# Binding a strand and helical face of a halobacterial helix-turn-helix protein

The surface this binder covers is a β-strand and an adjoining patch of helices on a helix-turn-helix domain-containing protein from Halobacteria. The 69-residue minibinder pairs its first strand with the target's and lays its helix across the helical patch.

Target: MSVEVDPAEVLGLLYDEYARSILMRTSSKPMSADQLADACDASISTVYRRVDELEELGLIHGEEQYDPNGDHYRTFEAVVDHVGIDIEDGDLSVTMSRSENRADRFTRAWENLREDE

Starting binder: MEYKVDRRLSLELDLPDGGYYELIIERTDSGMHIYFRSNDDKPVVRKVDEVEGEEAMAAFIEFILRRIQ

Backbone model:
Amino acid sequence: MSVEVDPAEVLGLLYDEYARSILMRTSSKPMSADQLADACDASISTVYRRVDELEELGLIHGEEQYDPNGDHYRTFEAVVDHVGIDIEDGDLSVTMSRSENRADRFTRAWENLREDE
Amino acid sequence: MEYKVDRRLSLELDLPDGGYYELIIERTDSGMHIYFRSNDDKPVVRKVDEVEGEEAMAAFIEFILRRIQ
């Protein structure tokens, strides 16, 4: 599903090195803000600002998780598949497509395969 | 023969003269690959590490930004 968004916001965010690093790292697996701060060599506050911006634009998805010690934390996973930029006569438009819960669907399919043991 | 694509991100730029550029970043069982396409040219493919992938994305974004200025 393609979503049209503010082109300046999307391009400005993708130009930010921390936003790019977060997007790239969360494309391989869900990661918490603490894990991202460590992986990106960034402060936790920097990570939170960038994930908030990325999530607002629909580039990543945050999900609540529960660890065995009862703590709640969020993990973030890239969900954008495509960013299209069109330039026409000084006009700029950006469209984005994302997997509809692709990570969730992959996990469910994997769980179903394991149940067939 | 065939590898599994775990995640894929593509960035595409369409220009009014019909120009077309696309950067595709794929994570697979064999690692990360980037593909660069320009109009009808065959894609140039390269296996990269995380830093190289981030740099390729940054370079493509900068290319886009130069075209809108």

All structures and binding effects here are computed, based on a model's assessment of the predicted interface, and none is measured. Each variant is built on and compared with the baseline, the best design so far.

## The paired strands and the helix end

What happens when the binder's leucine 11 changes to glutamine, glutamate 12 to asparagine and glutamate 50 to lysine? Leu11 rests on the target's Val83, Glu12 hydrogen-bonds to its His82 and pairs with its strand, and Glu50 grazes its Met24. The variant ranks far worse, and the model finds no reliable placement for it. A polar group against the valine may be costly, though no change is isolated.

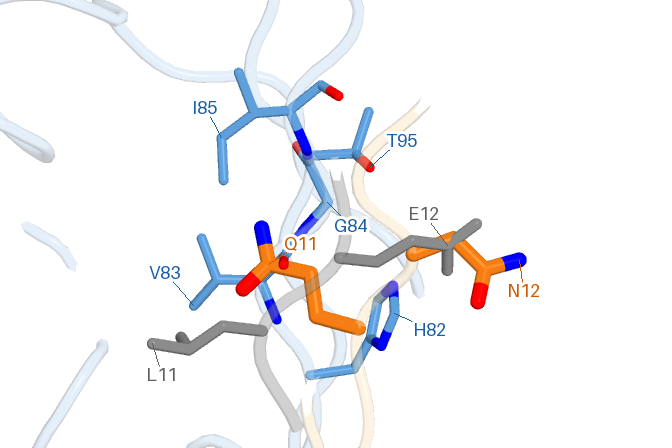
Glutamate 12 to asparagine and leucine 11 to glutamine, overlaid on the earlier pose near the target's His82 to Ile85, with old side chains gray, new ones orange and target residues blue. In every panel, a dashed line is a polar contact in that particular model; some don't hold up in repeat predictions, and the text doesn't count them.

What about glutamate 12 to threonine alone, at that same contact with the target's His82? This is predicted to improve binding and becomes the baseline. Threonine keeps the histidine hydrogen bond and the backbone bonds to the target's Val83 and Ile85, so the contacts do not explain the gain. Its β-branched shape may help by favoring a strand.

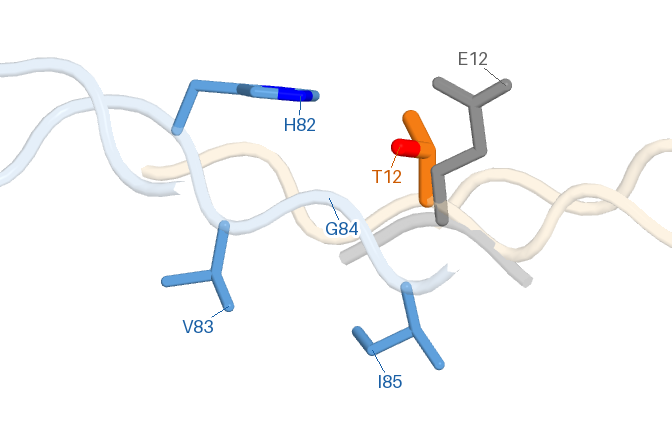
Glutamate 12 to threonine, beside the target's His82 to Ile85.

How does the binder respond to aspartate 14 to glutamate with arginine 67 to proline? Asp14 bonds to the backbone of the target's Ile85 and Ile87 and lies against its Asp86, while Arg67 skims its Ile87. By the model, the variant is far less likely to bind, and its placement is uncertain. Proline may disrupt the helix, and glutamate keeps a negative charge beside the target's aspartate.

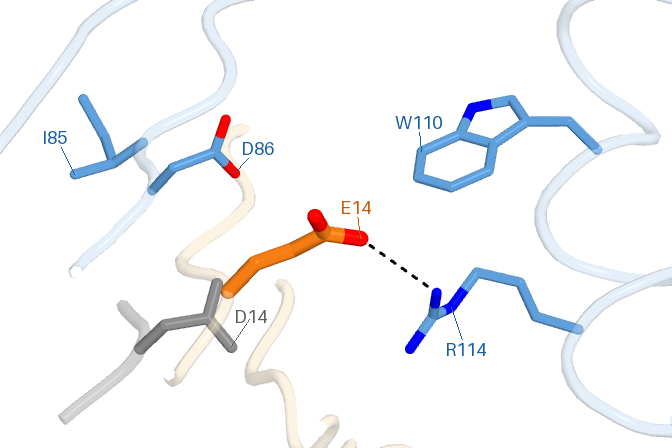
Aspartate 14 to glutamate, with the target's Ile85, Asp86, Trp110 and Arg114.

What follows from isoleucine 68 to methionine, where the binder's helix meets the target's Leu92? The variant ranks about the same and is set aside. Methionine makes the same contact, suggesting that either nonpolar shape serves.

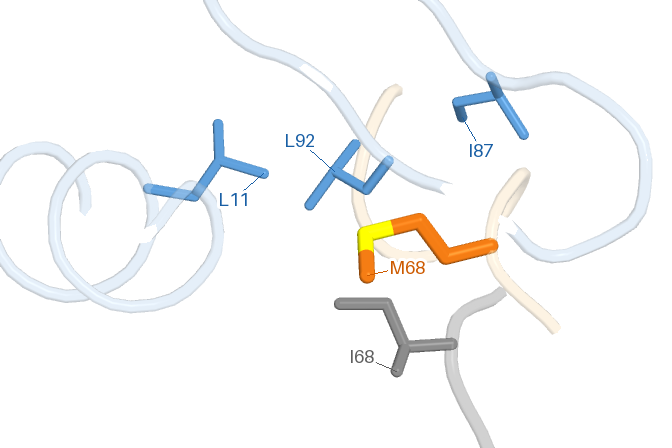
Isoleucine 68 to methionine, with the target's Leu11, Ile87 and Leu92.

What is the effect of leucine 11 to tyrosine with glutamate 62 to leucine? The leucine touches the target's Val83, and the glutamate brushes its Tyr15. Predicted binding is greatly diminished, with no dependable pose. The ring may be too bulky beside the paired strands, though the other change could contribute.

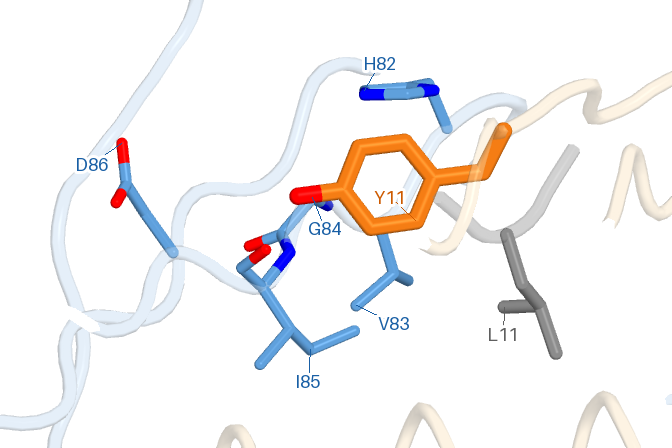
Leucine 11 to tyrosine, overlaid on the earlier pose along the target's His82 to Asp86.

## The helical patch and strand margins

How do tyrosine 3 to isoleucine, aspartate 14 to serine and isoleucine 61 to tyrosine act together? Tyr3 touches the target's Trp110, Asp14 its Asp86, and Ile61 its Leu14 and Tyr15. The variant ranks far worse. The binder shifts: Ile3 has no lasting contact, Ser14 keeps only the backbone pairing, and Tyr61 hydrogen-bonds to the backbone of the target's Leu11. The larger ring may push the binder aside, loosening its hold on the target's Val80, His82 and Val83.

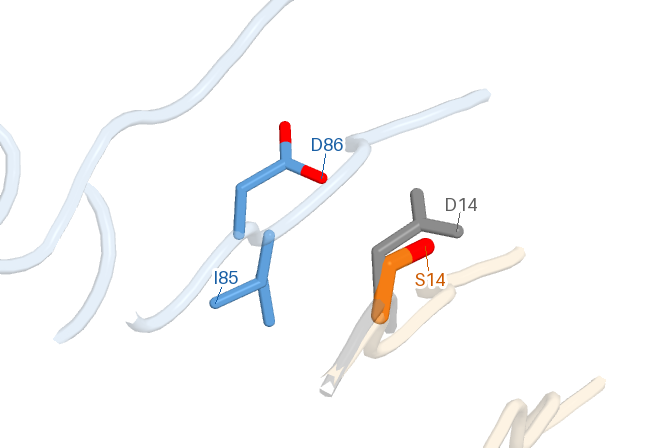
Aspartate 14 to serine, beside the target's Ile85 and Asp86.

What comes of aspartate 6 to glutamate, isoleucine 25 to phenylalanine and methionine 57 to isoleucine? Asp6 grazes the target's Arg105, the other two meet its Met24, and Met57 also reaches its Arg20. Predicted binding is essentially unchanged, so the baseline stays. Glu6 has no steady partner, while Phe25 and Ile57 preserve the old contacts, probably because both remain nonpolar.

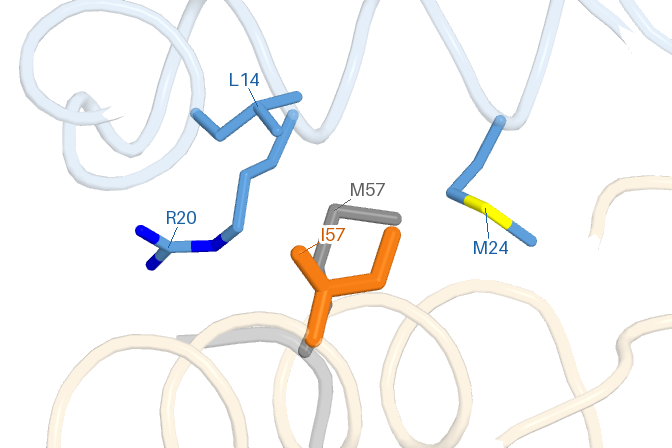
Methionine 57 to isoleucine, with the target's Leu14, Arg20 and Met24.

And leucine 9 to valine, isoleucine 25 to glutamine and glutamate 50 to aspartate? Leu9 lies on the target's Val80 and Asp81, Ile25 on its Met24, and Glu50 skims its Met24 and Arg25. This variant is expected to be a weaker binder. Val9 only just reaches its partners, Gln25 leaves the methionine, and Asp50 stays marginal. Reduced nonpolar contact is a plausible cause.

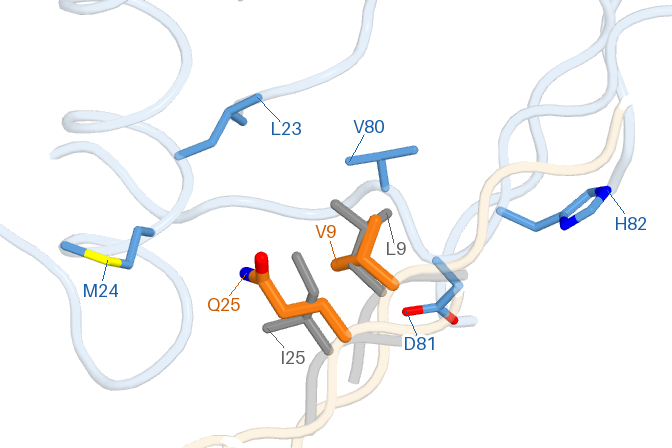
Leucine 9 to valine and isoleucine 25 to glutamine, near the target's Leu23, Met24 and Val80 to His82.

What happens with aspartate 14 to arginine and arginine 27 to phenylalanine? The old residues touch the target's Asp86 and Ser28, respectively. The pair is predicted to boost binding and is carried forward. Arg14 forms a salt bridge with the target's Asp86, and Phe27 covers its Met24, Ser27 and Ser28. Opposite charges and broader packing could both help, and their shares cannot be separated.

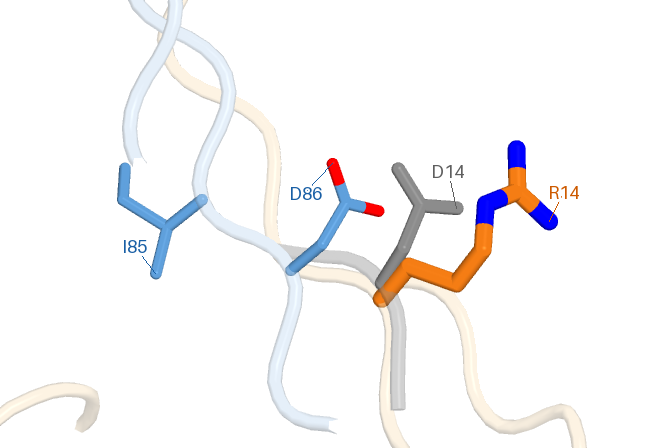
Aspartate 14 to arginine, beside the target's Ile85 and Asp86.

How does the design fare with arginine 7 to isoleucine, methionine 32 to lysine and glutamate 50 to phenylalanine? Arg7 hydrogen-bonds to the backbone of the target's Ser27 and Ala78 and forms a salt bridge with its Glu77. Met32 touches the target's Met24, and Glu50 pairs with its Arg25. The variant ranks far worse. In a shifted pose, Ile7 meets the target's Phe106, Lys32 loses its partner, and Phe50 covers the target's Ser21, Met24 and Arg25. The new packing apparently cannot replace the lost contacts.

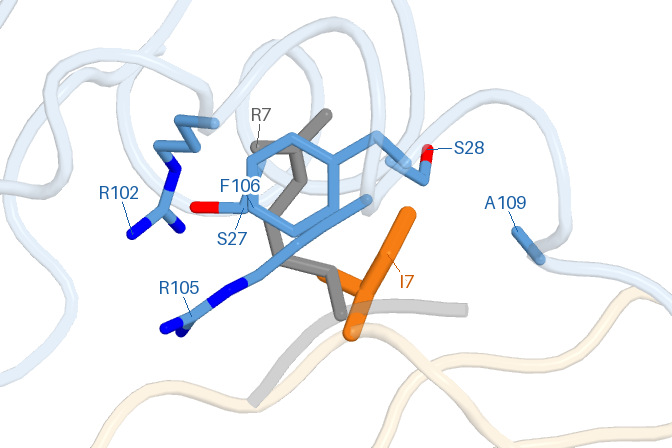
Arginine 7 to isoleucine, with the old binder overlaid on the new pose near the target's Ser27, Ser28 and Phe106.

What about leucine 15 to tyrosine, glutamate 54 to isoleucine and arginine 67 to proline? Leu15 touches the target's Ile87, which Arg67 grazes, while Glu54 hydrogen-bonds to its Ser21 and forms a salt bridge with its Arg25. The changes are predicted to impair binding. Tyr15 of the binder keeps its contact and Pro67 has none, while Ile54 still touches the target's Ser21 and Met24 but cannot make the polar bonds. That loss, or proline in the helix, may be responsible.

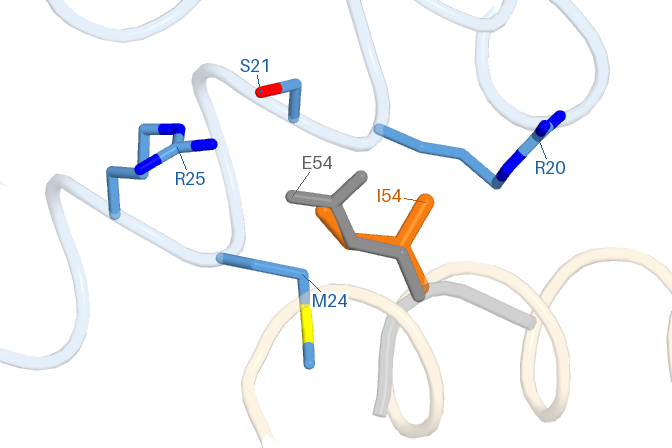
Glutamate 54 to isoleucine, with the target's Arg20, Ser21, Met24 and Arg25.

What does leucine 65 to isoleucine do where the binder rests on the target's Tyr15? The variant ranks about level and is not kept. Isoleucine holds the same contact, as might be expected from its similar size and chemistry.

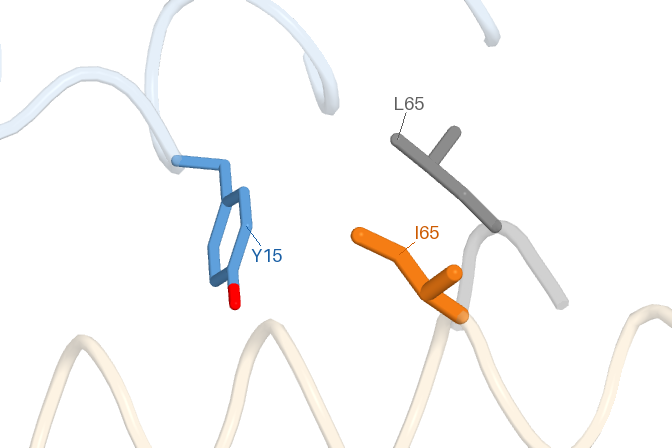
Leucine 65 to isoleucine, beside the target's Tyr15.

## The first strand and the helix face

What results from threonine 12 to serine, valine 45 to proline and alanine 58 to lysine? Thr12 lies against the target's His82, Val45 is in a loop with no regular partner, and Ala58 touches the target's Arg20. The variant is more likely to bind, by the model, and becomes the baseline. Ser12 hydrogen-bonds to the histidine, Pro45 makes no steady contact, and Lys58 reaches the target's Tyr15 as well as its Arg20. The hydroxyl and the lysine's long carbon chain may both contribute, but neither is tested alone.

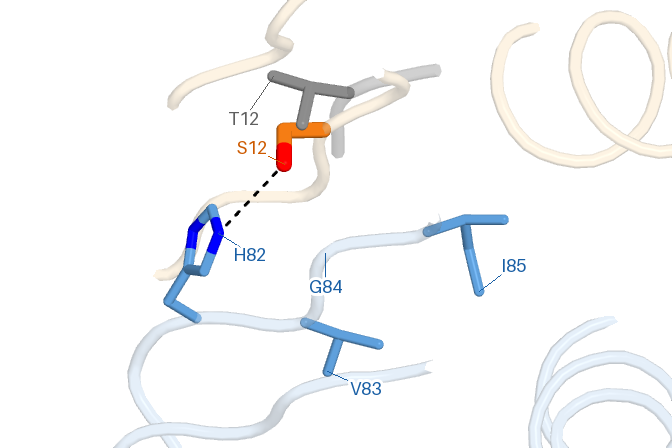
Threonine 12 to serine, beside the target's His82 to Ile85.

How do arginine 7 to leucine and leucine 11 to tryptophan compare? Arg7 touches the target's Ser27 and bonds to its Ala78 backbone, while the binder's Leu11 sits on the target's Val83. The variant ranks worse. Leu7 moves onto the target's Leu23, Met24, Val80 and Asp81, and Trp11 onto its Ile85. The binder's Arg8 replaces Ser10 in pairing with the target's Asp81, suggesting that the strand has slipped into a less favorable alignment.

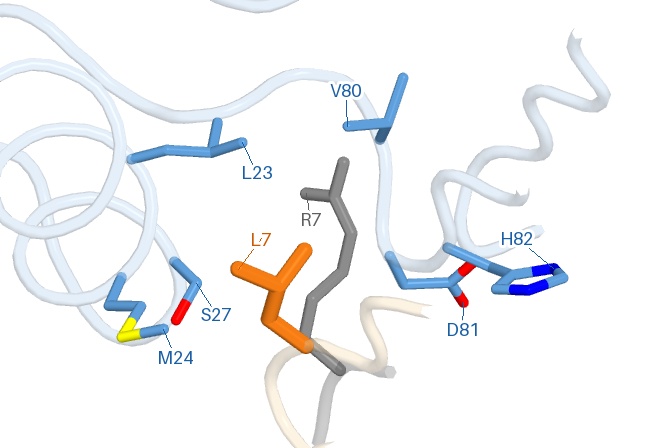
Arginine 7 to leucine, with the old binder overlaid on the new pose near the target's Leu23, Met24, Val80 and Asp81.

What follows from valine 44 to glutamate with leucine 65 to phenylalanine? Val44 has no lasting target contact, and Leu65 touches the target's Leu11 and Tyr15. Predicted binding hardly moves, and the baseline stands. Glu44 finds no partner and Phe65 keeps both, so this site seems to have room for a ring.

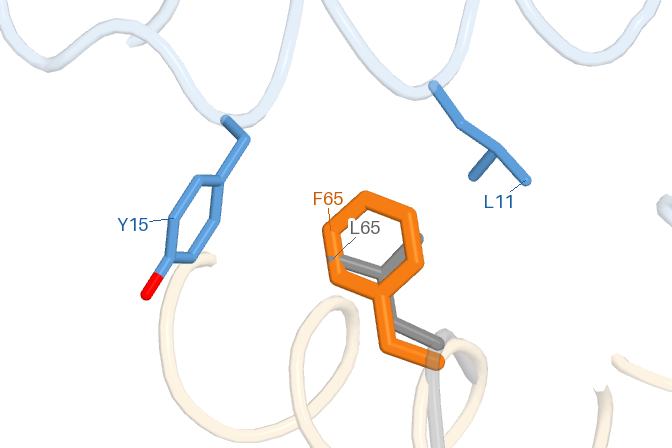
Leucine 65 to phenylalanine, with the target's Leu11 and Tyr15.

What about aspartate 6 to glutamate, arginine 7 to phenylalanine and methionine 32 to leucine? Asp6 has no steady partner, Arg7 meets the target's Ser27 and Ala78, and Met32 its Met24. The variant is expected to be a far weaker binder. Glu6 makes a backbone bond to the target's Ser27, Leu32 loses contact, and Phe7 settles on the target's Leu23, Val80, Asp81 and Val83. The pairing slips again, perhaps because a nonpolar residue 7 competes for the binder's Leu9 site.

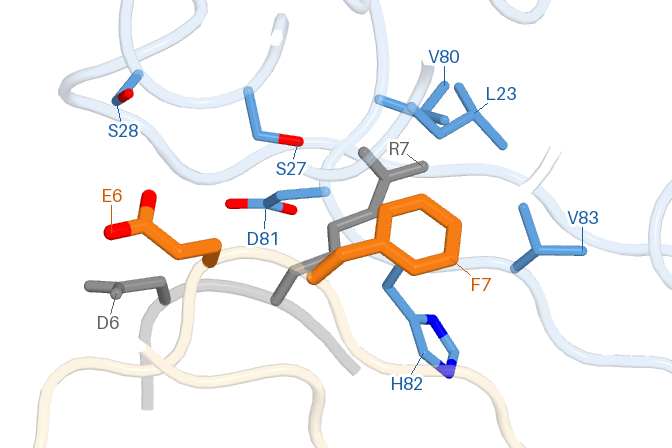
Arginine 7 to phenylalanine and aspartate 6 to glutamate, with the old binder overlaid on the new pose near the target's Leu23, Ser27 and Val80 to Val83.

How does the binder take arginine 14 to lysine, leucine 15 to methionine and glutamate 50 to leucine? Arg14 forms a salt bridge with the target's Asp86, Leu15 grazes its Ile87, and Glu50 skims its Met24 and Arg25. The variant ranks about the same and is not adopted. Lys14 touches the aspartate without a salt bridge, the binder's Met15 stays peripheral, and Leu50 sits closer to its neighbors. Either the bridge is dispensable or the added packing offsets its loss.

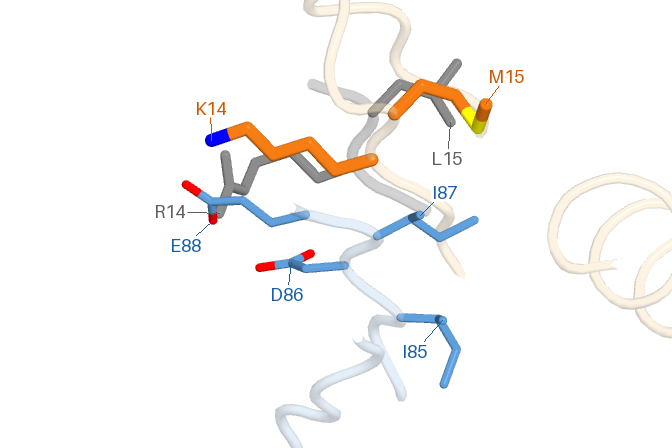
Arginine 14 to lysine and leucine 15 to methionine, along the target's Ile85 to Glu88.

What happens with valine 44 to glutamate and methionine 57 to isoleucine? Val44 has no steady contact, while Met57 lies on the target's Arg20 and Met24. The model sees little difference in binding, so the baseline remains. Glu44 stays unengaged and Ile57 keeps both partners, suggesting that nonpolar character matters more here than shape.

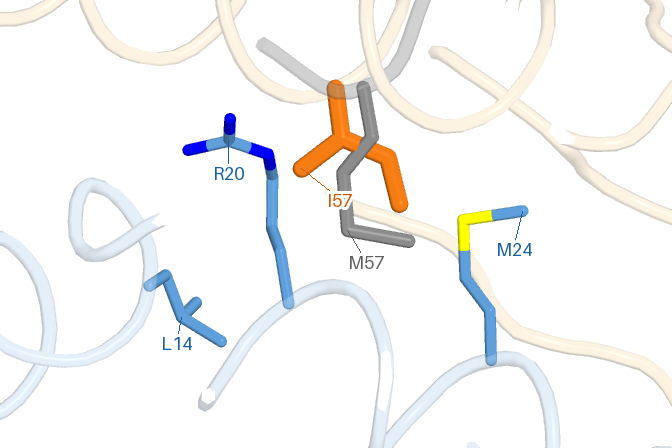
Methionine 57 to isoleucine, near the target's Leu14, Arg20 and Met24.

## The whole interface

The best design carries glutamate 12 to serine (by way of threonine), aspartate 14 to arginine, arginine 27 to phenylalanine, valine 45 to proline and alanine 58 to lysine. It ranks far better than the start, with a confidently predicted interface.

Final binder: MEYKVDRRLSLSLRLPDGGYYELIIEFTDSGMHIYFRSNDDKPVPRKVDEVEGEEAMKAFIEFILRRIQ

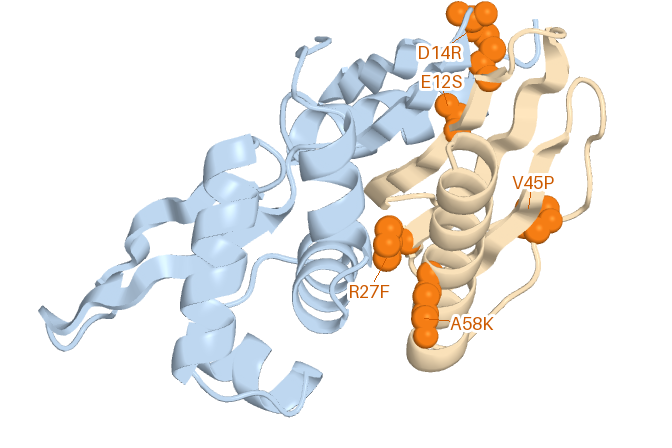
The final complex, with the target pale blue, the binder pale orange and side chains that differ from the start as orange spheres.

The predictions favor a binder whose residues 10, 12 and 14 pair with the target's strand from Asp81 to Ile87. Position 12 suits a small hydroxyl side chain beside the target's His82, and position 14 a positive one beside its Asp86. Leucines at 9, 11 and 13 supply the nonpolar contacts along that strand.

Over the helical patch, the favored design covers the target's Met24 with Phe27, Met32 and Met57, and meets its Ser21 and Arg25 with Glu54. The binder's Lys58, Ile61 and Leu65 surround the target's Tyr15, while Ile64 and Ile68 reach its Leu11 and Leu92. Positions 57, 65 and 68 tolerate other nonpolar shapes without predicted gain.

The predictions argue against a nonpolar replacement for the binder's Arg7, polar or aromatic residues at 11, replacing Met32, and proline at 67. Each was tried only alongside other changes, so these warnings are inferences from recurring losses.